Substitutions in a nanobody against an acylphosphatase

The surface that the nanobody comes to cover on its target, an acylphosphatase from Alphaproteobacteria, is mostly helical, bordered by strands and a loop. It mixes small and greasy side chains with charged ones. Every structure and every effect on binding described here is inferred by computation, and none has been measured.

The target sequence is: MKARHLLISGRVQGVGYRDWLVRTAGAEGLAGWVRNRADGRVEALLAGPEPAVAAVLLACRRGPPAARVSNIEESFAEAPTEPGFHRLPTV

The starting nanobody sequence is: EVQLQASGGGFVQPGGSLRLSCAASGYTSSIYAIGWFRQAPGKEREFVSAIALGRLAYTYYADSVKGRFTISRDNSKNTVYLQMNSLRAEDTATYYCAPLDVSSSTGQPADYDYWGQGTQVTVSS

Predicted complex (target, then binder):
């Protein structure tokens, strides 16, 4: 099962984005993770069935209410090694 | 192969309402989101709204229509709807529905060959 790697730009840190994505991706049963990056972007890895990944990608366009997403870079990546969907430390 | 047909347009006064329908035929299992787009004469096609077709119906709206338009779906009828309220003259356009490329930063349609003729919405006093 392929994973999707996202780099999310805009007003996306300090707005509850990571906790929102943990809940949203968790509700869809996805595995992966989300973290802040020092450059101001939010980074995520989403793994799961294509319909669920696509749904969460659409949700990421909006994000939590205070977010203003300007861009999402998407690419394929290796599946995560851990089950579940987690926050990771800022890099 | 999947085909999406928009319908329900018409002539309406400013402040009025219309409900557009987007009916899907063919194999819909490969489409994960449907978007509404519109194009006025002499202007580029613009994104209006989108809805996910999976278990949860996540939605997204262009800023110009937030609070006035509502996208919804009826999976039993393979149909997506756009309820347009508080219509304004600037909403006048041909409206189209298409699969959405959810990885696109600008809400672009997927690589889709079956746009159809769309449905005309005209808002005029």
């Amino acid at each position: 099962m392929k994973a999707r790697h996202l780099l999310i730009s805009g007003r996306v840190q300090g707005v509850g984005y990571r906790d929102w994505l943990v809940r949203t991706a968790g509700a869809e049963g996805l595995a992966g993770w989300v973290r802040n990056r020092a450059d101001g972007r939010v980074e995520a890895l989403l793994a799961g069935p294509e319909p669920a990944v696509a749904a969460v990608l659409l949700a990421c366009r909006r994000g939590p209410p205070a977010a203003r997403v300007s861009n999402i870079e998407e690419s394929f990546a290796e599946a995560p090694t851990e089950p579940g969907f987690h926050r990771l430390p800022t890099v | 192969e999947v085909q999406l047909q928009a319908s329900g347009g018409g002539f309406v006064q400013p402040g009025g309402s219309l409900r557009l329908s987007c009916a899907a035929s063919g194999y819909t299992s490969s489409i994960y989101a449907i978007g509404w787009f519109r194009q006025a004469p002499g202007k580029e096609r613009e994104f209006v709204s989108a809805i996910a077709l999976g278990r949860l119906a996540y939605t997204y709206y262009a800023d110009s229509v937030k609070g006035r338009f509502t996208i919804s779906r009826d999976n039993s009828k393979n149909t997506v709807y756009l309820q347009m309220n508080s219509l304004r003259a600037e909403d006048t356009a041909t409206y189209y529905c298409a699969p959405l490329d959810v990885s696109s930063s600008t809400g672009q349609p997927a690589d889709y060959d079956y746009w159809g003729q769309g449905t005309q919405v005209t808002v005029s006093s």

Residues are numbered sequentially along each chain, not by an antibody scheme. The target's helices contribute T24, A27 and E28, along with a stretch from E50 to R61 that includes A54, A55, L57, L58 and A59. Its R4, I72 and E74 lie in strands, and R62 in a loop. The starting nanobody cannot be placed reliably on the target. Each mutant is made from the best design so far and compared with it.

With L56I/S103Y, the binder likely ranks far above the starting design. It now settles into a defined position. In CDR3, the new Y103 rests against the target's R4 and L57, while I56 in CDR2 only grazes the target's A27 and E28. A tyrosine ring can cover a leucine and the aliphatic stem of an arginine in a way that serine cannot, although this mutant alone does not separate the two substitutions. Both are carried forward.

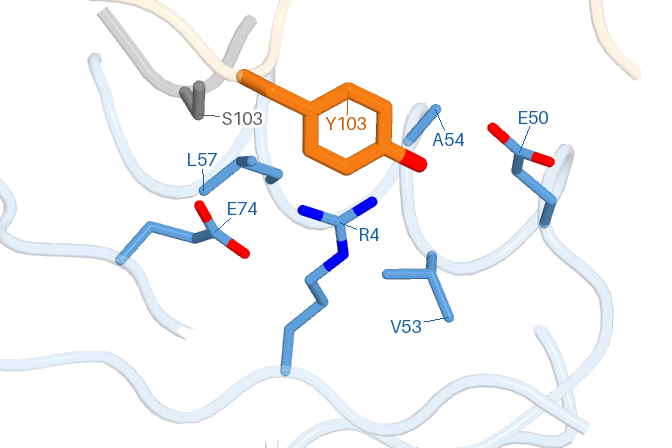
S103Y beside the target's R4, E50, L57 and E74, with the old side chain in gray, the new one in orange and the target's residues in blue. The close-ups each come from a single predicted structure, whose polar contacts are dashed; the discussion ignores those that don't recur across predictions.

Next comes Y103P/S104D, and the predicted call is a large loss of binding. Before the change, the binder's Y103 lies against the target's R4 and L57, and the backbone of its S104 hydrogen-bonds to the target's R61. Afterwards there is no dependable binding position. Proline removes the aromatic ring and constrains the loop, while aspartate adds a charge, and either could be responsible.

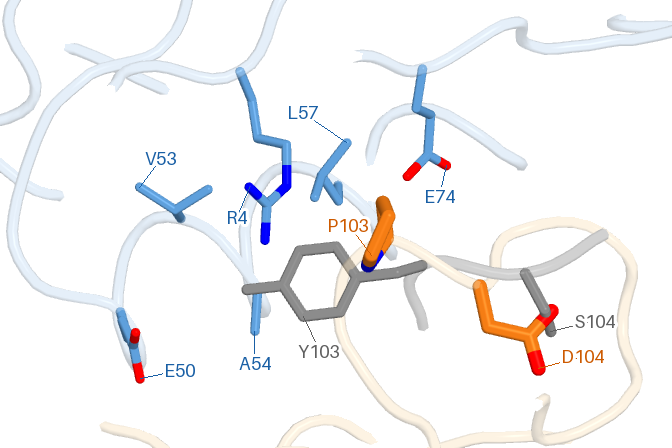
The site of Y103P/S104D, with the target's R4, E50, A54, L57 and E74.

With A52D/T106S, the predicted affinity of the binder for the target falls steeply, and the complex is no longer well defined. The binder's A52, in CDR2, normally sits at the fringe of the target's L58, and its T106, in CDR3, hydrogen-bonds to the target's R61. Serine keeps a hydroxyl and looks the milder change, whereas aspartate brings a charge next to a leucine. That makes A52D the likelier culprit, but it is not tested alone.

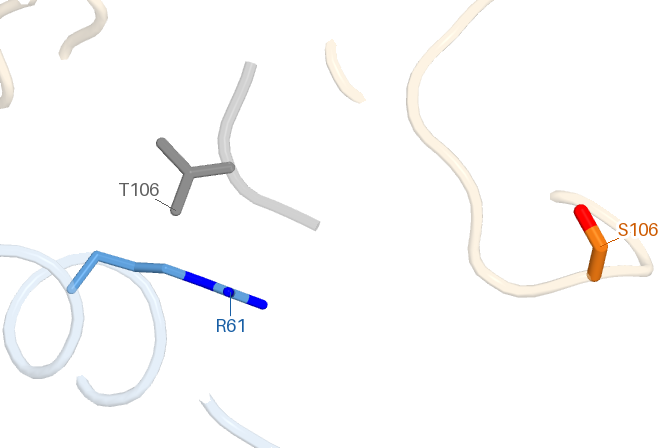
T106S near the target's R61, with the mutant laid onto the earlier design's pose.

Probably, Y32I/Y103R leaves the binder holding the target much less tightly. Two of the binder's aromatic rings go at once: Y32 in CDR1, which covers the target's E50, P51 and A54, and Y103, which covers its R4 and L57. The mutant finds no settled placement. Isoleucine has less reach than tyrosine, and an arginine at 103 may be repelled by the target's R4.

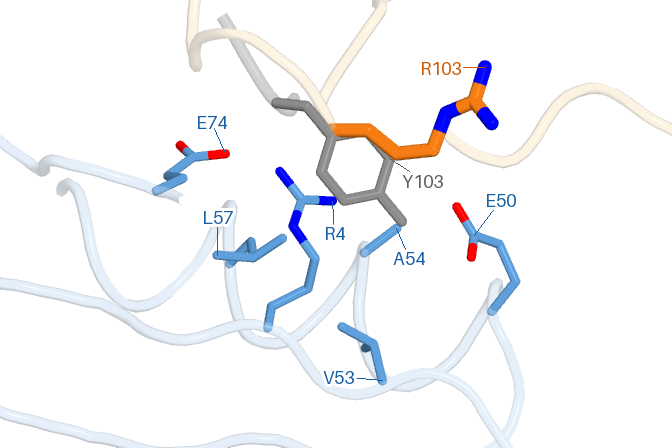
Y103R among the target's R4, E50, A54, L57 and E74.

As for I56L, the binder is predicted to end up binding worse. This reversion isolates one half of the first mutant. The binder's I56 brushes the target's A27 and E28, and leucine brushes only E28, a difference too small to explain the result convincingly. Isoleucine evidently contributes, perhaps through the shape of CDR2, and it stays. The complex remains defined with leucine restored, which suggests that S103Y is enough to seat the binder.

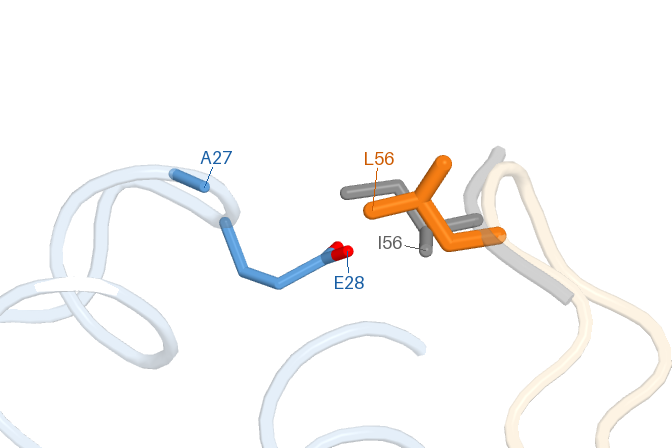
I56L next to the target's A27 and E28.

With V102Y, the binder likely ranks far below the best design so far. Its V102, in CDR3, fits against the target's A54, and with tyrosine there the binder cannot be placed with any certainty. A valine touching an alanine implies a close approach to the helix, probably with too little room for a large ring.

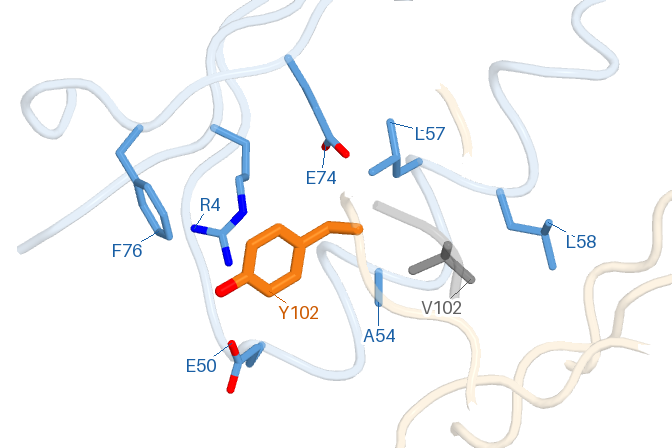
V102Y with the surrounding target residues, including E50, A54, L57 and L58.

For L100F, the predicted call is enhanced binding. The binder's L100, in CDR3, only just reaches the target's L58, whereas phenylalanine makes full contact with it. The backbone of the binder's S105 also gains hydrogen bonds to the target's R61 and to the backbone of its I72. The larger ring seems to fill a hydrophobic gap and may adjust the rest of the loop as it does so. F100 is carried forward.

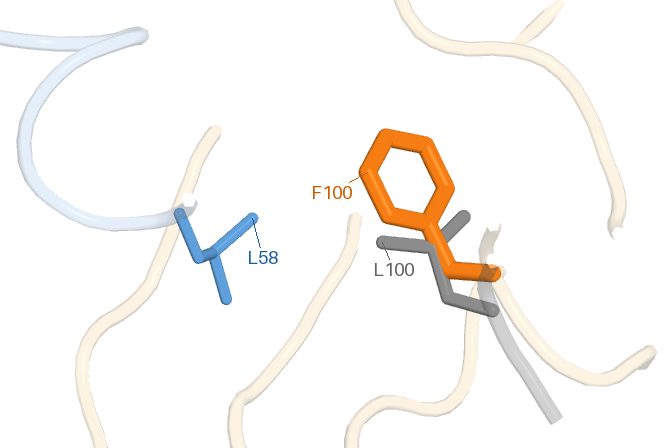
L100F beside the target's L58.

With Y103T, the computed affinity falls. In the best design so far, the binder's Y103 lies against the target's R4, L57 and E74 and hydrogen-bonds to its E50. Threonine merely skims R4, L57, R61 and E74. The binder's Y32 picks up a hydrogen bond to E50, but the backbone bonds from its V102 to the target's R61 and from its S105 to the target's I72 disappear. Tyrosine appears to suit this site because it offers both a broad ring and a hydroxyl with long reach.

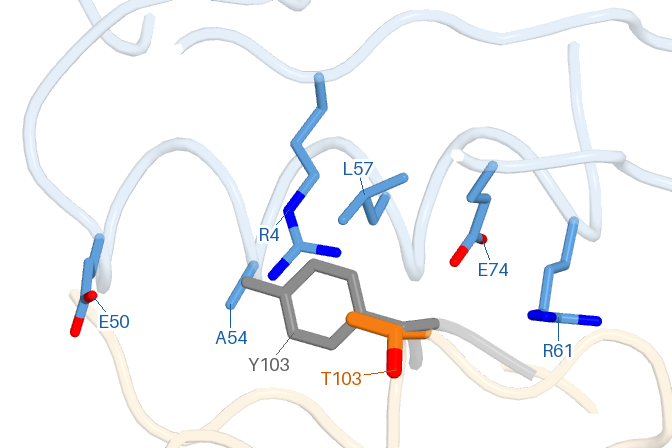
Y103T with the target's R4, E50, A54, L57, R61 and E74.

A52Y/Y58F probably leaves the binder gripping the target far less tightly, and no reliable complex emerges. The binder's Y58, in CDR2, normally nestles against the target's T24, E28, A55 and A59 and hydrogen-bonds to E28. Phenylalanine keeps the ring but cannot make that bond. Meanwhile, tyrosine at binder position 52 puts bulk where alanine already grazes the target's L58. Crowding, the missing hydroxyl or both could account for the loss.

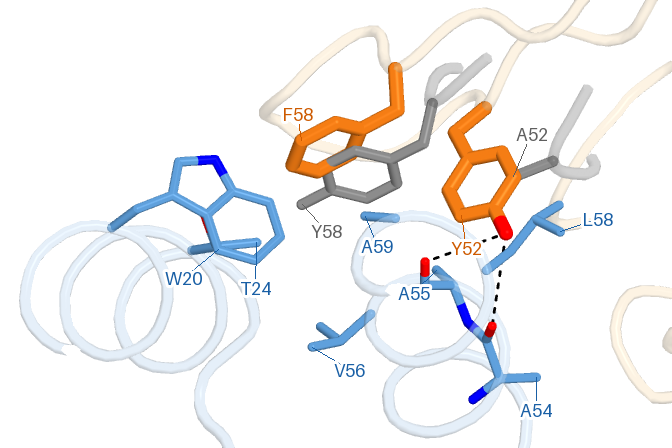
Y58F and A52Y with target residues including W20, T24, A54, A55, L58 and A59.

As for Y58I/Y103S, the binder is expected to bind much worse. It gives up the tyrosine that hydrogen-bonds to the target's E28 and the one that hydrogen-bonds to its E50, together with the surface that each ring covers. The mutant has no clear position on the target. Serine at 103 is a return to the starting residue, so the cost of Y58I itself cannot be read from this pair.

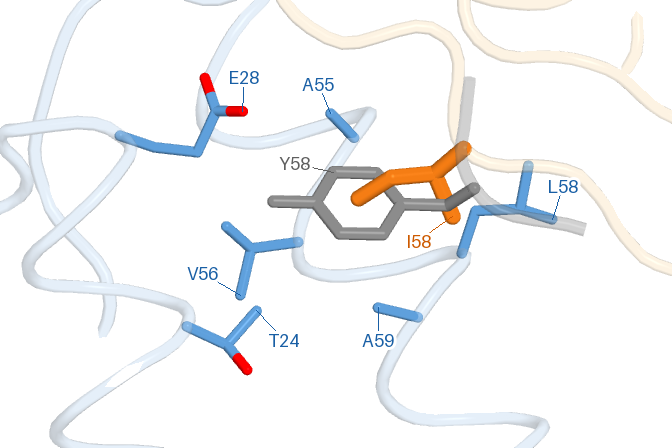
Y58I near the target's T24, E28, A55, L58 and A59.

With Y58R, the binder likely ranks far below the best design so far. This time the binder's position 58 changes alone, and the placement still becomes uncertain. Arginine could in principle pair with the target's E28, but tyrosine also lies against the target's T24, A55 and A59. A flexible, charged side chain is presumably a poor replacement for a flat ring on these small residues.

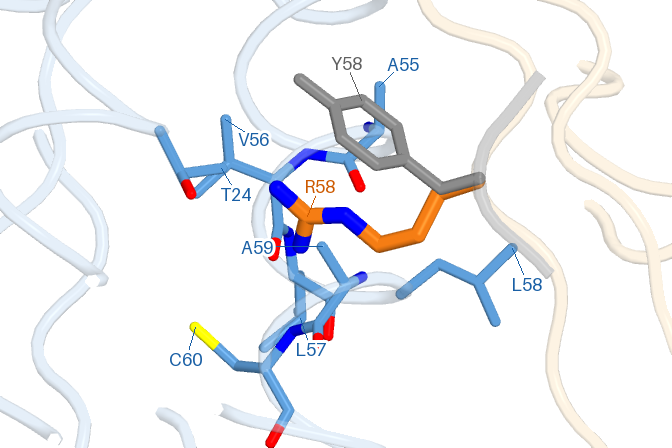
Y58R near the target's T24, A55, L58 and A59, with the mutant laid onto the earlier design's pose.

The next mutant is A50V/R55K, for which the prediction is reduced binding. In CDR2, valine at 50 makes fuller contact with the target's L58 than alanine does. However, the binder's R55 forms a salt bridge with the target's E28 and a hydrogen bond to the backbone of its A27, and lysine only passes close to them. Lysine keeps the charge but lacks arginine's broad array of hydrogen-bond donors. That loss plausibly outweighs the extra packing, though neither substitution is tested separately.

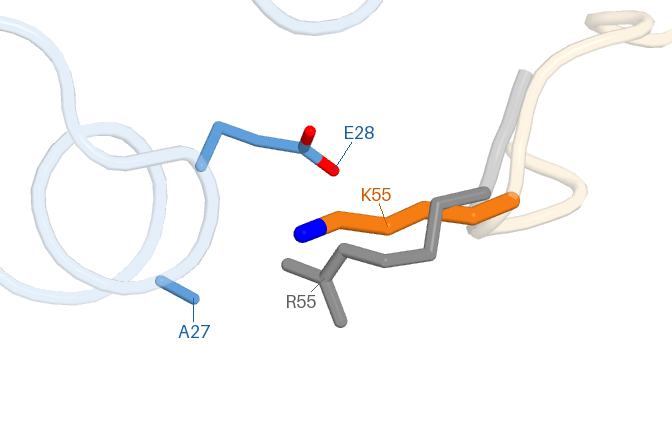
R55K beside the target's A27 and E28.

With G107D, the predicted affinity rises. The binder's G107, in CDR3, has little contact with the target's R61, whereas aspartate forms a salt bridge with it. The interface also shifts: the binder's F100 now leans on R61, the backbone of its D101 hydrogen-bonds to R61, and its framework residue Y60 meets the target's L58. In exchange, the binder's Y103 loses contact with the target's E74, and its S105 loses its backbone bonds to the target's R61 and I72. Pairing the arginine's charge appears to be worth the trade, and D107 is carried forward.

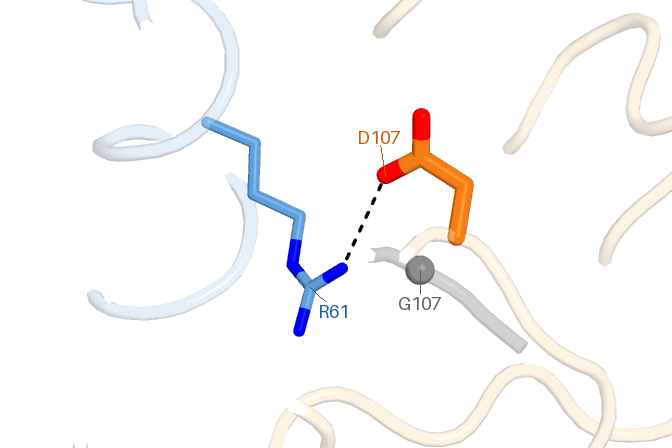
G107D next to the target's R61.

Tried again with D107 in place, Y58R probably leaves the binder attached much less tightly. The binder's Y58 still covers the target's T24, E28, A55 and A59 and hydrogen-bonds to E28, and replacing it again leaves no trustworthy complex. The added salt bridge in CDR3 does not seem to compensate for losing this ring in CDR2.

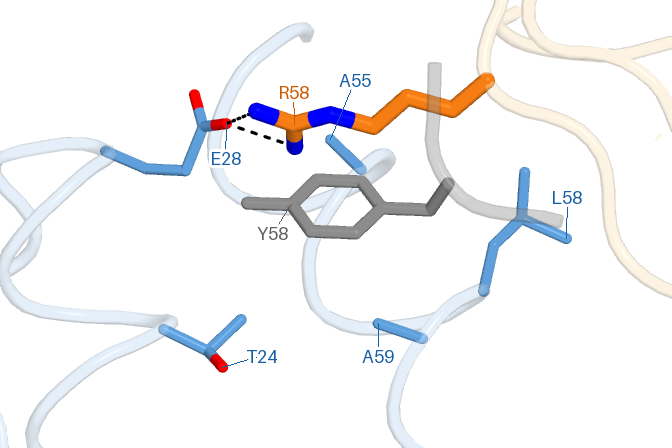
Y58R with the target's T24, E28, A55, L58 and A59.

As for D101R/S104Y, the binder is computed to bind far worse. Its D101 and S104 both offer backbone hydrogen bonds to the target's R61. After the change, R101 has no lasting contact with the target, and Y104 just brushes the target's E74. The binder's V102 loses its contact with the target's A54 and its backbone bond to R61, and the binder's Y58 gains a contact with the target's L58 as its Y60 loses one. Side chains can evidently matter even where the backbone makes the bond, perhaps by shaping the loop or, for arginine, by repelling R61.

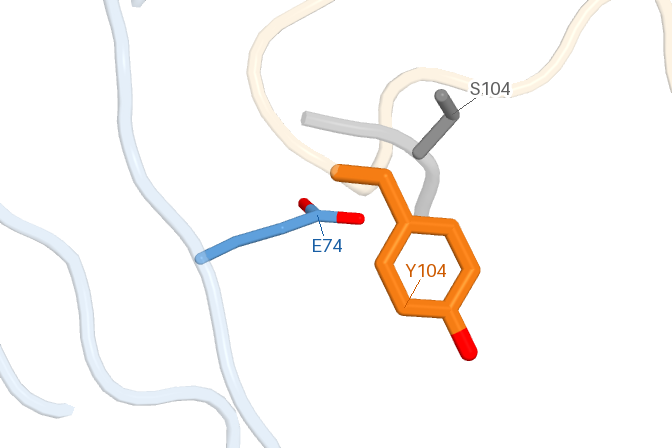
S104Y near the target's E74, with the old binder laid onto the new pose.

With V102E, the binder likely ranks well below the best design so far, by a wide margin. Its V102 now sits against the target's A54 and L57 while its backbone hydrogen-bonds to the target's R61. With glutamate, no convincing complex forms. A carboxylate would be costly to bury in this nonpolar spot, even with an arginine nearby. Together with V102Y, this points to a site that prefers a compact hydrophobic side chain.

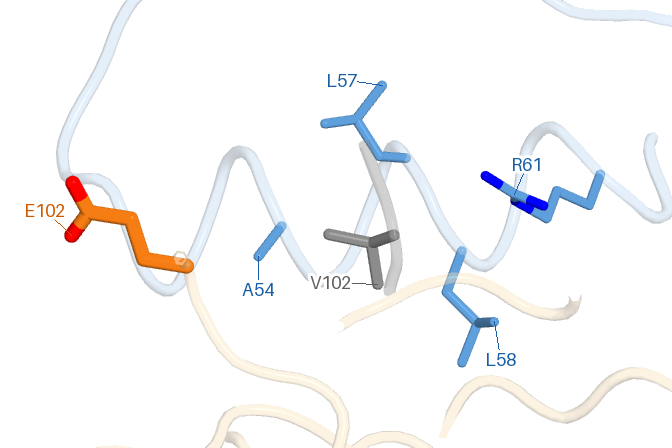
V102E near the target's A54, L57, L58 and R61, with the mutant laid onto the earlier design's pose.

For D111G, the predicted call is improved binding. Neither aspartate nor glycine at this CDR3 position keeps up any contact with the target, so the contacts do not explain the gain. Glycine may let the loop adopt its bound shape more easily, but that is conjecture. G111 is carried forward.

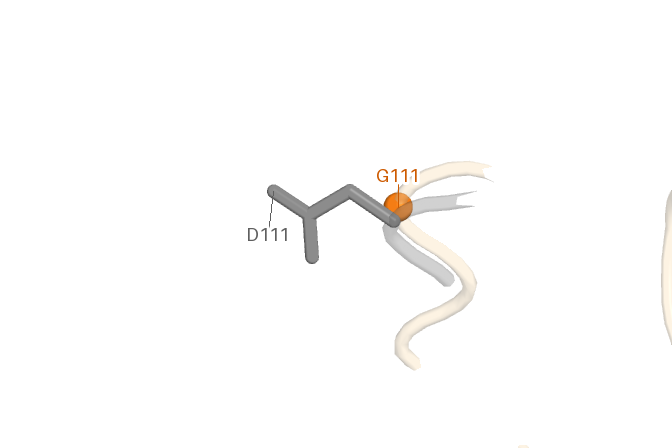
D111G in the binder, with no target residue close enough to be drawn.

This mutant is the best design overall. It carries L56I/L100F/S103Y/G107D/D111G, is predicted to bind far better than the starting nanobody, and has a well-defined modelled interface.

Its sequence is: EVQLQASGGGFVQPGGSLRLSCAASGYTSSIYAIGWFRQAPGKEREFVSAIALGRIAYTYYADSVKGRFTISRDNSKNTVYLQMNSLRAEDTATYYCAPFDVYSSTDQPAGYDYWGQGTQVTVSS

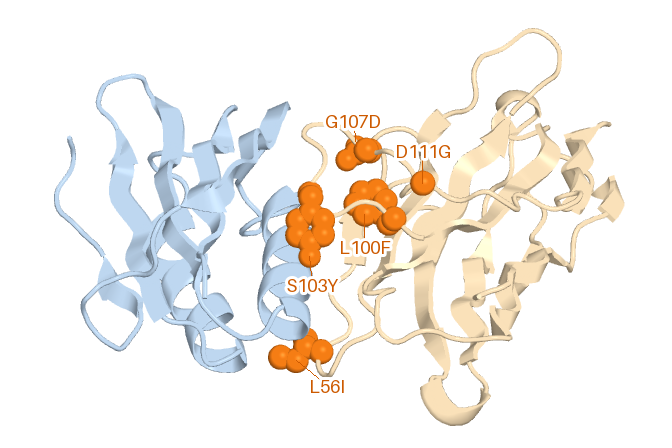
The whole final complex, with the target in pale blue, the binder in pale orange and the side chains that differ from the start as orange spheres.

On this target, the predictions favor a binder that lays aromatic rings over the helices and surrounds the target's R61 with polar partners. Tyrosine at binder position 58 covers the target's T24, A55 and A59 and bonds to its E28, and tyrosine at 103 covers the target's R4 and L57 and bonds to its E50. The binder's Y32 covers the target's E50, P51 and A54, while its F100 and Y60 both meet the target's L58 and R61, with Y60 reaching R62 as well. R61 takes a salt bridge from the binder's D107 and hydrogen bonds from the backbone of its D101, V102, S104 and T106.

The predictions also favor a compact hydrophobic residue at binder position 102, isoleucine over leucine at 56 and, for reasons the contacts leave open, glycine at 111. Arginine at binder position 55, which bonds to the backbone of the target's A27, and alanine at 52 look worth keeping, although both are changed only in pairs. The things to avoid are replacing the tyrosines at 58 and 103, putting bulk or charge at 102, and disturbing the CDR3 backbone that cradles the target's R61.